# Side-chain substitutions in a nanobody directed at a Fictibacillus polyketide cyclase

The target is a Fictibacillus protein of the polyketide cyclase / dehydrase and lipid transport family, or possibly one domain of it, with the sequence: MKSLRTECVLPYPVDVVWKVISDTEKHALWNPQIVSIKGECNKGSSLSVCVRSPVGGGVPFRFKASVKDFDSGKKLAWTGGIPGIMTGYHYWELTGLGDQTRVVQGEVFTGLFTSVLSQKRIDTMRPAYESANTGLEDYLKRHF

The starting binder is a nanobody (VHH) of 112 residues: EVQLVESGGGLVQAGGSLRLSCVASGIDIRNAALAWYRQPPGNERDWVATIFRDSTGYADSVKGRFTVSRDNAKNTLYLQMNSLEPEDTATYYCWDFLNDIWGQGTLVTVSS

Predicted structure:
Amino acid sequence: MKSLRTECVLPYPVDVVWKVISDTEKHALWNPQIVSIKGECNKGSSLSVCVRSPVGGGVPFRFKASVKDFDSGKKLAWTGGIPGIMTGYHYWELTGLGDQTRVVQGEVFTGLFTSVLSQKRIDTMRPAYESANTGLEDYLKRHF
Amino acid sequence: EVQLVESGGGLVQAGGSLRLSCVASGIDIRNAALAWYRQPPGNERDWVATIFRDSTGYADSVKGRFTVSRDNAKNTLYLQMNSLEPEDTATYYCWDFLNDIWGQGTLVTVSS
């Protein structure tokens, strides 16, 4: 099992940050890795997610995501990937700090293919996750 | 340099069969994580099948009709497609997950 975790503190209250993160149809406006997300984002729902490769300018591809957590103001998480080979548990966790919000964004990888993922390969994915955090902050600045 | 070259596409009547090939170079497919994706006209690429070591996986829409396999001696990935339907019409791509390399694609057209 391999994982990736990023953290940032955004100068916005948690309810403002949650409004942006929970509106999955608009993720493509701020998250460089997202081409589109379609479907209702509720616990147990399926989303159709089209992404760009996290390690470069790869061709966009679509996968089905299952929403695992939807805890208003606190957590959004889903699973998706290549069934039987590798699954990603993608999550956003929010902690209110008064006028600010701590945002933890991460991925937990499971499945047989994770045995060949090195820490060096995982490190190549980090810029994509950090760019999503930067995009989130930029979007908040433009709209709030 | 890793290269993947698909072949075997064509026009086939509904209910028919085709076998697609993906010849790899620059990698040894015995331990590669490889997948078939398809891109219907006007749409994004959708997952079809995956093979890694002894593990295989299939999209629900193709389960029971398609079989992924490989021939290590020829360094070639196959997709056997049976009971084809018009909805299977797409350009089919093979993909090397680790290196993020796609082939050029092979067009499959299924007529009703």

Both chains are numbered sequentially, without an antibody numbering scheme. The site combines target strand residues F61, R62, I82, I85 and M86, loops around V59 and P83, and helical residues L112, F113 and R121. The binder's framework initially covers target V59, F61 and R62, while its complementarity-determining regions (CDRs) reach I82, I85, M86 and the helical residues.

All structures, and all judgments of whether binding rises, falls or holds, come from computation rather than measurement. Each variant is compared with its parent sequence, the best design up to that point.

## S55D/F97Y

The S55D/F97Y variant is predicted to underperform the parent sequence. In the parent, S55 of CDR2 only grazes target G84 and L112, whereas F97 of CDR3 rests against target I82, M86 and F113. The variant cannot be placed with confidence, so its contacts are unknown. Bringing a hydroxyl into those nonpolar surroundings may be costly, although the new charge at position 55 could also contribute. The variant is discarded.

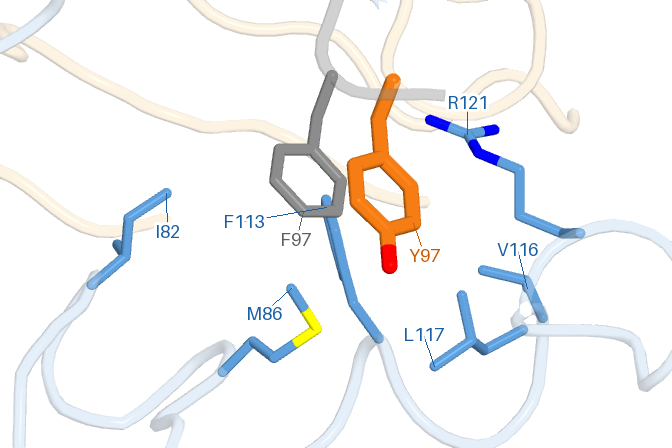
F97Y near target I82, M86 and F113, with the old side chain in gray, the new one in orange and target residues in blue. Each close-up shows one of several predicted models, with close polar atoms joined by dashes; the text follows the consensus of the predictions, so the two can differ.

## F52Y

In silico, the affinity of the F52Y variant is on par with that of the parent. The CDR2 tyrosine keeps the phenylalanine's contacts with target L112 and F113 and adds V116. The pose shifts, bringing binder W47, T50 and S55 into new contacts but sacrificing others, including the backbone hydrogen bond between binder R45 and target R62. Gains and losses apparently cancel, and the parent is retained.

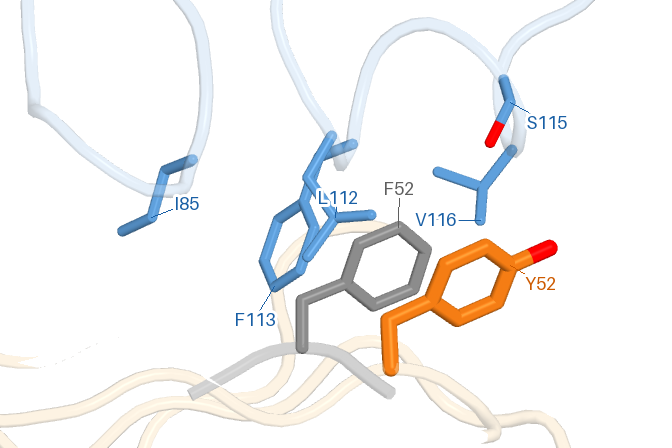
F52Y beside target L112, F113 and V116.

## F97Y/L98R

The F97Y/L98R pair is predicted to hurt binding severely, and no reliable pose emerges. Binder L98 originally lies against target F113 and R121, and its backbone hydrogen-bonds to R121. An arginine here would put two positive charges close together, which may compound any cost of the hydroxyl at position 97. Neither substitution is kept.

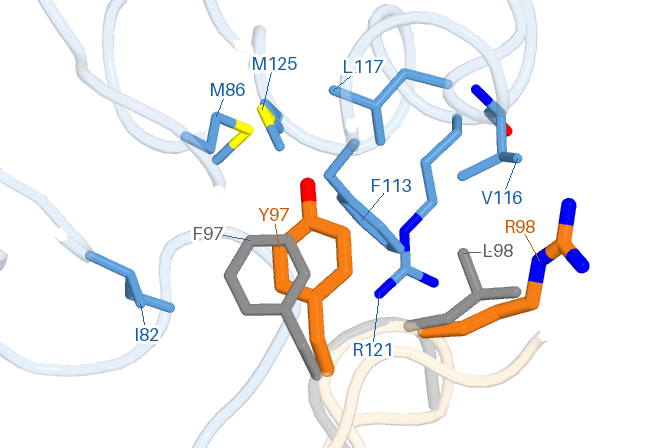
F97Y/L98R laid onto the parent's pose, near target I82, M86, F113 and R121.

## F52P/W95Y/L98W/N99Y

Set against the parent, the F52P/W95Y/L98W/N99Y variant is expected to bind far more weakly. Proline removes the ring that meets target L112 and F113, and tyrosine replaces the larger CDR3 tryptophan lying on target F61 and I82. Positions 98 and 99 both gain bulk near target R121, which N99 only brushes. Without a dependable pose the loss cannot be apportioned, and the parent stands.

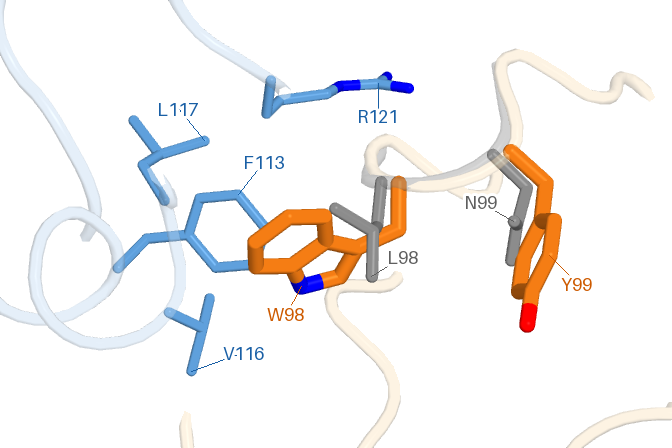
L98W and N99Y laid onto the parent's pose, near target F113, V116 and R121.

## R53K

Predicted binding strength for the R53K variant is level with that of the parent. The CDR2 arginine makes glancing contact with target S115 and V116, and the lysine with V116 alone. Exchanging one long, positive side chain for another at the rim plausibly changes little. The substitution is not adopted.

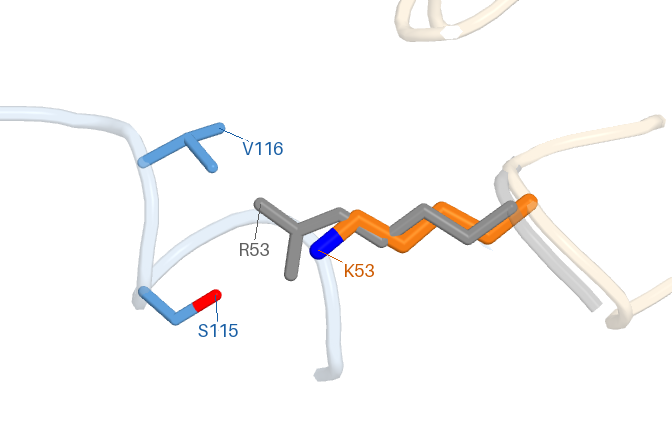
R53K near target S115 and V116.

## D100Y

D100Y yields a binder modelled to grip the target about as firmly as the parent does. The CDR3 aspartate hydrogen-bonds to target S53, whereas the tyrosine leans on target V55 and R121, and binder L98 stops packing against R121. The exchange of a polar bond for ring packing appears to be even, and the parent is unchanged.

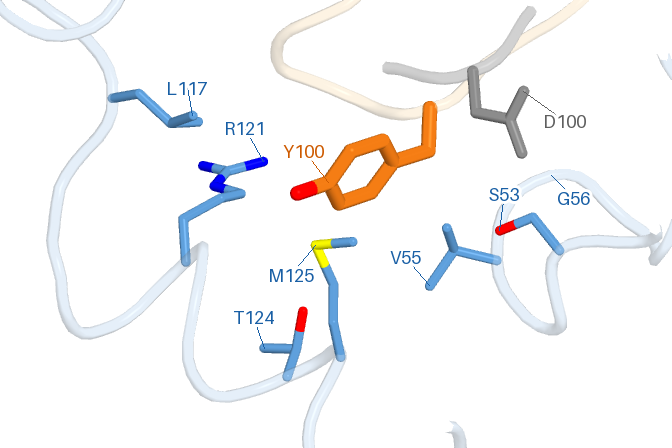
D100Y among target S53, V55 and R121.

## A33I/S55N

The A33I/S55N variant is predicted to perform like the parent. In CDR1, isoleucine extends the alanine's contact with target F113 to V116, while N55 settles against target I85 and L112. Binder F97 and L98 also gain helical contacts, but binder W47, T50 and F97 lose target P83, I85 and I82, respectively. The larger side chains seem to redistribute the packing without improving it, and neither is carried forward.

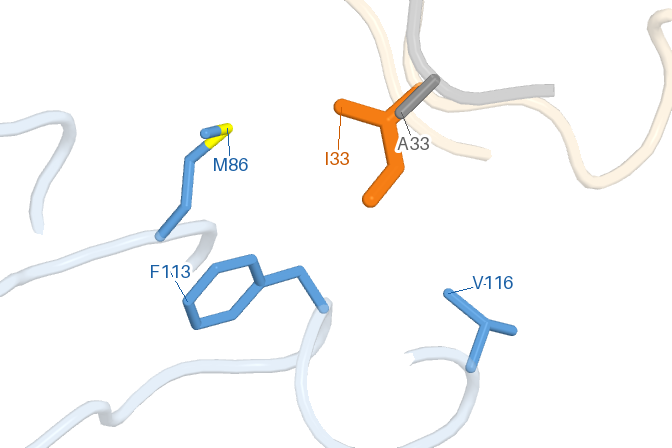
A33I near target M86, F113 and V116.

## D28T/F52Y/R53K/D100S

The computed affinity of the D28T/F52Y/R53K/D100S variant improves over that of the parent. Neither T28 in CDR1 nor K53 makes a stable contact, and Y52 still covers target L112 and F113. At position 100, the hydrogen bond to target S53 gives way to serine bonding with the backbone of target P54 and V55. Binder W95 now reaches V55, and framework W102 packs against target G56 and bonds to its backbone. The salt bridge between binder E44 and target R62 is lost, as is the packing of binder L98 on target R121.

Since F52Y and R53K are each neutral alone, a small polar residue that lets CDR3 approach the target loop is a plausible explanation, but D100S is not isolated. This variant becomes the parent sequence.

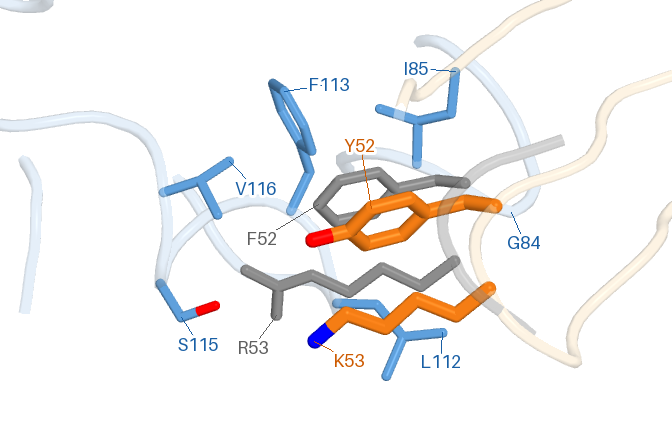
F52Y and R53K near target L112, F113, S115 and V116.

## G57Y

G57Y is predicted to help binding. The CDR2 glycine has no lasting contact, whereas the tyrosine lies against target G84, and the salt bridge from binder E44 to target R62 returns. Because target G84 has no side chain, its exposed backbone probably offers a good surface for a flat ring. The gain belongs to this single substitution, which joins the parent sequence.

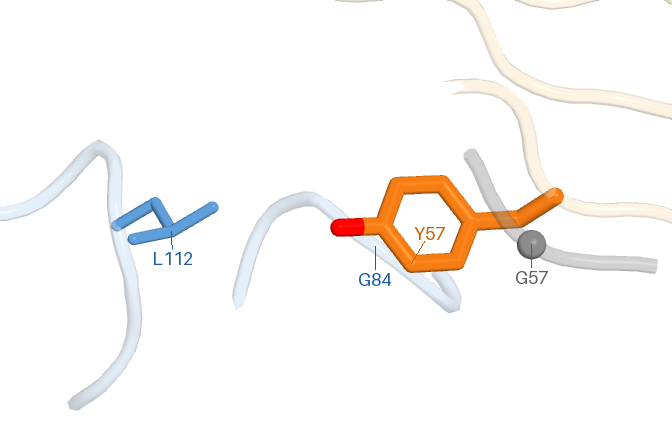
G57Y near target G84 and L112.

## T50W/Y52L

Relative to this parent, the T50W/Y52L variant is expected to bind much more weakly, and its pose is unresolved. T50 in CDR2 hydrogen-bonds to the backbone of target P83 and touches I85. Tryptophan lacks the threonine's hydroxyl and may be too large for the space, while leucine at position 52 gives up aromatic packing on target L112 and F113. Both are rejected.

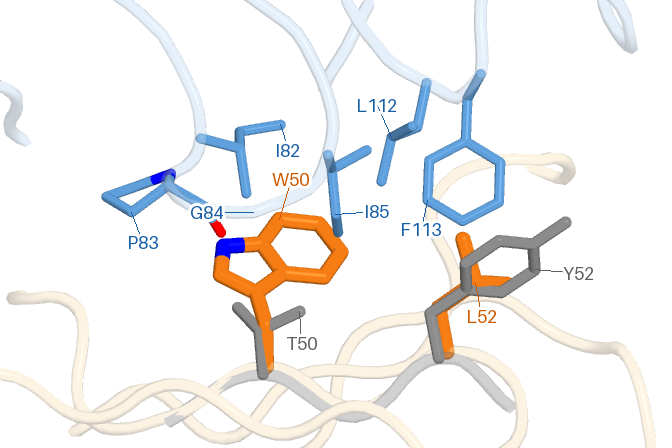
T50W/Y52L laid onto the parent's pose, near target P83, I85, L112 and F113.

## Y52F/F97Y

Modelled binding strength for the Y52F/F97Y variant is far lower than for the parent. F52 preserves the contacts with target L112 and F113 and adds I85. By contrast, binder F97 is surrounded in the parent by target V55, I82, I85, M86, F113 and L117, and Y97 retains only F113. Binder W47 and Y57 gain contacts, but A33 and W95 lose some, and the hydrogen bond from T50 to target P83 disappears.

The two rings at position 52 are interchangeable in the starting design, so suspicion falls on F97Y. Its hydroxyl would presumably have to shed water to enter a pocket offering little polar compensation. The parent is retained.

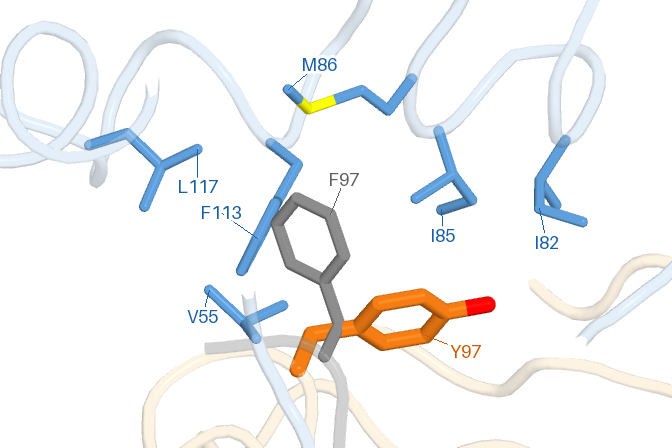
F97Y among target V55, I82, I85, M86, F113 and L117.

## W95P/F97Y

W95P/F97Y gives a binder predicted to hold the target far less firmly than the parent, with no trustworthy pose. Proline removes the broad ring that covers target V55 and I82, and may also distort the strand leading into CDR3. Because F97Y is present too, the cost of losing the tryptophan is uncertain. The variant is set aside.

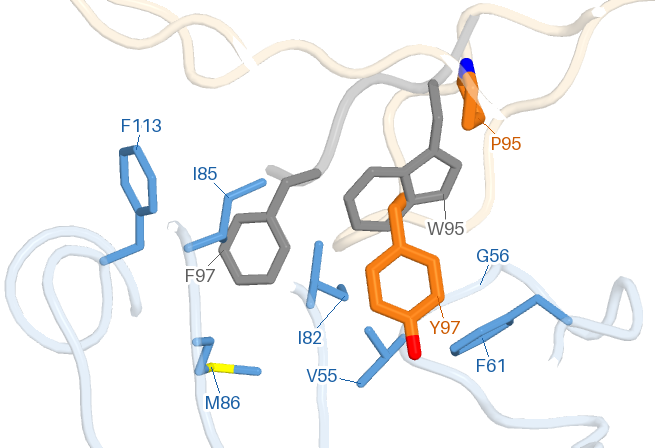
W95P/F97Y laid onto the parent's pose, near target V55, F61, I82 and F113.

## Y52M/Y57F/L98Y/S100T

The Y52M/Y57F/L98Y/S100T variant is computed to underperform the parent by a wide margin. It removes the ring facing target L112 and F113, drops a hydroxyl near target G84, adds a ring near target R121, and branches the serine that bonds to target P54 and V55. No convincing pose is available to distinguish these effects, and none of the substitutions is kept.

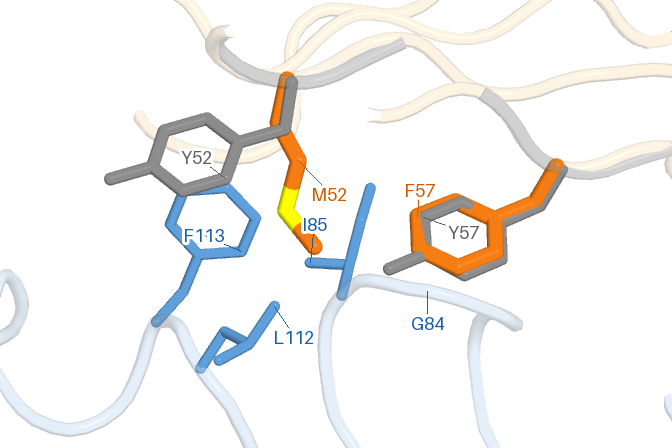
Y52M and Y57F laid onto the parent's pose, near target G84, I85, L112 and F113.

## Y57R/F97Y/L98I/N99T

In silico, the affinity of the Y57R/F97Y/L98I/N99T variant declines sharply from that of the parent, and its placement is uncertain. Arginine displaces the ring on target G84, and tyrosine again occupies position 97. Binder L98 engages target R121 through its backbone and N99 has no persistent contact, so the first two substitutions are the likelier causes, though none is isolated. The parent stands.

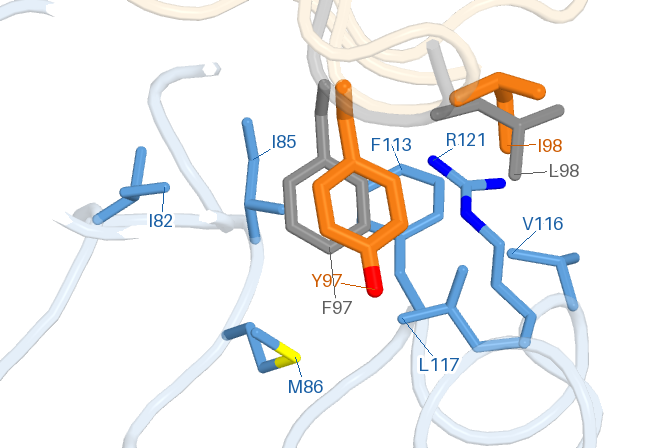
F97Y and L98I laid onto the parent's pose, near target I82, M86, F113 and R121.

## A35V/L98E

The A35V/L98E pair is predicted to help binding greatly. In CDR1, valine reaches target I82, with which alanine makes no steady contact. E98 keeps the backbone hydrogen bond to target R121 and also packs against target F113. Framework Y37 gains target I82 and a hydrogen bond to the backbone of R62, and binder Y52 gains target I85. Contacts between binder R45 and target F61, and between binder F97 and target L117, are lost.

Valine probably fills a small nonpolar gap. Glutamate may suit the positive charge of target R121, although no salt bridge to it is modelled. Their separate contributions are unknown, and both enter the parent sequence.

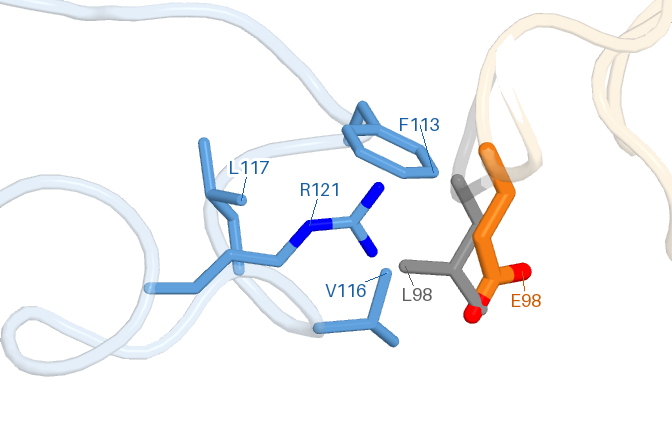
L98E near target F113, V116, L117 and R121.

## Y52M

Against the updated parent, the Y52M variant is expected to bind more weakly. Tyrosine spans target I85, L112 and F113, whereas methionine keeps only L112. Together with the neutral F52Y result, this suggests that the position depends on a broad, rigid ring more than on the hydroxyl. Y52 is retained.

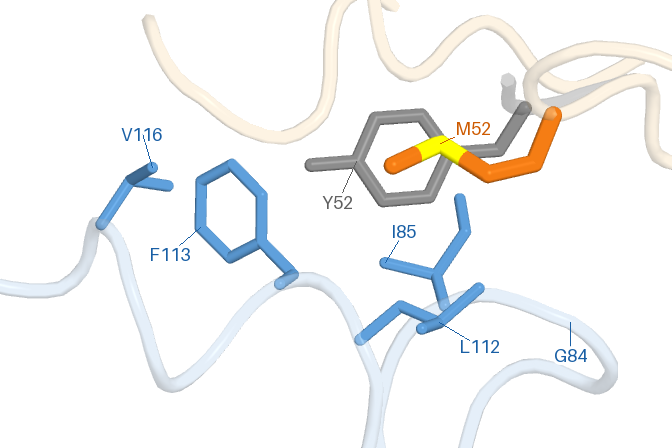
Y52M near target I85, L112 and F113.

## V35H/T50L/Y52L/Y57L

Predicted binding strength for the V35H/T50L/Y52L/Y57L variant is much lower than for the parent, and no firm pose is found. Histidine brings a larger, polar group toward target I82, and L50 has no hydroxyl to offer target P83. The other leucines replace rings on target I85, L112 and F113 and on target P83 and G84. Nonpolar character alone may not compensate for lost shape and hydrogen bonding. The variant is discarded.

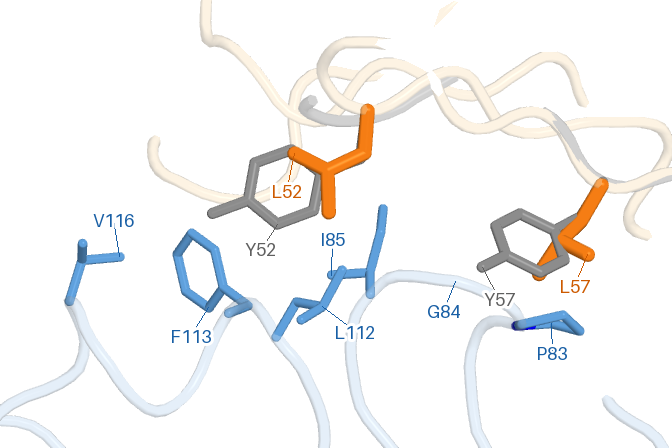
Y52L and Y57L laid onto the parent's pose, near target P83, G84, L112 and F113.

## V35A/S55I/Y57G/S100D

V35A/S55I/Y57G/S100D produces a binder modelled to grip the target much less firmly than the parent, without a credible pose. The reversions remove side chains that engage target I82, P83 and G84 and the backbone of P54 and V55, while S55I enlarges a residue with no regular contact. The result is consistent with the earlier gains at positions 35, 57 and 100, but does not separate them. The parent is retained.

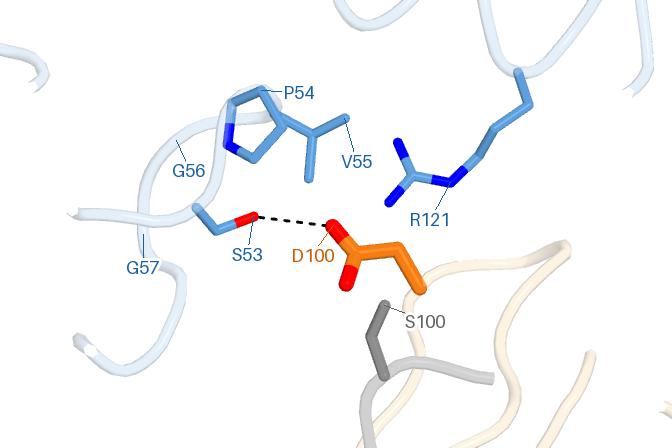
S100D near target S53, P54, V55 and G56.

## The resulting design

The best design overall carries D28T/A35V/F52Y/R53K/G57Y/L98E/D100S. It is predicted to bind far better than the starting nanobody, and its interface is modelled with confidence. Its sequence is: EVQLVESGGGLVQAGGSLRLSCVASGITIRNAALVWYRQPPGNERDWVATIYKDSTYYADSVKGRFTVSRDNAKNTLYLQMNSLEPEDTATYYCWDFENSIWGQGTLVTVSS

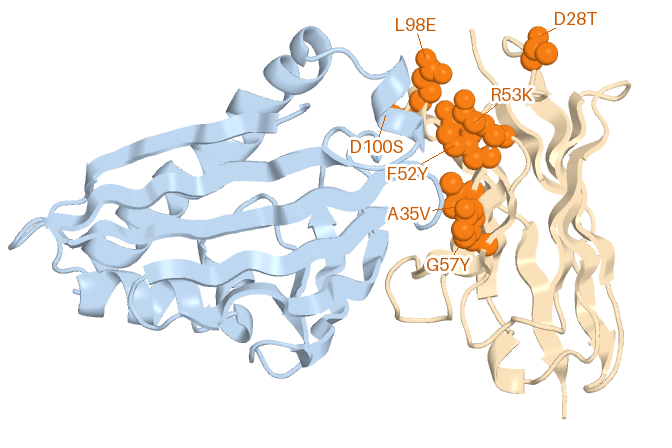
The final complex, with the target in pale blue, the binder in pale orange and side chains that differ from the start as orange spheres.

## What the target asks of a binder

The predictions favor close nonpolar packing around target I82, I85, M86 and F113. Binder F97 occupies the center, supported by W95 and V35. Position 52 favors an aromatic ring, tyrosine or phenylalanine, against target L112 and F113, and position 57 favors tyrosine over glycine beside target P83 and G84.

Around this core, the favored design uses small hydroxyl side chains to bond to the target backbone: T50 to target P83, and S100 to target P54 and V55. Binder E98 bonds through its backbone to target R121, although the benefits of S100, E98 and V35 are seen only alongside other substitutions. The framework, unaltered throughout, completes the interface, with binder Y37, E44 and R45 holding target R62, W47 on target P83, and W102 on target G56, V59 and F61.

The predictions argue most consistently against tyrosine at position 97, which fares worse in every combination tried, and against losing the ring at position 52. More tentatively, they disfavor bulk at position 50 and arginine or large aromatic residues at position 98. Extra contacts are not sufficient in themselves, since F52Y, D100Y and A33I/S55N each surrender existing ones and leave predicted binding essentially unchanged.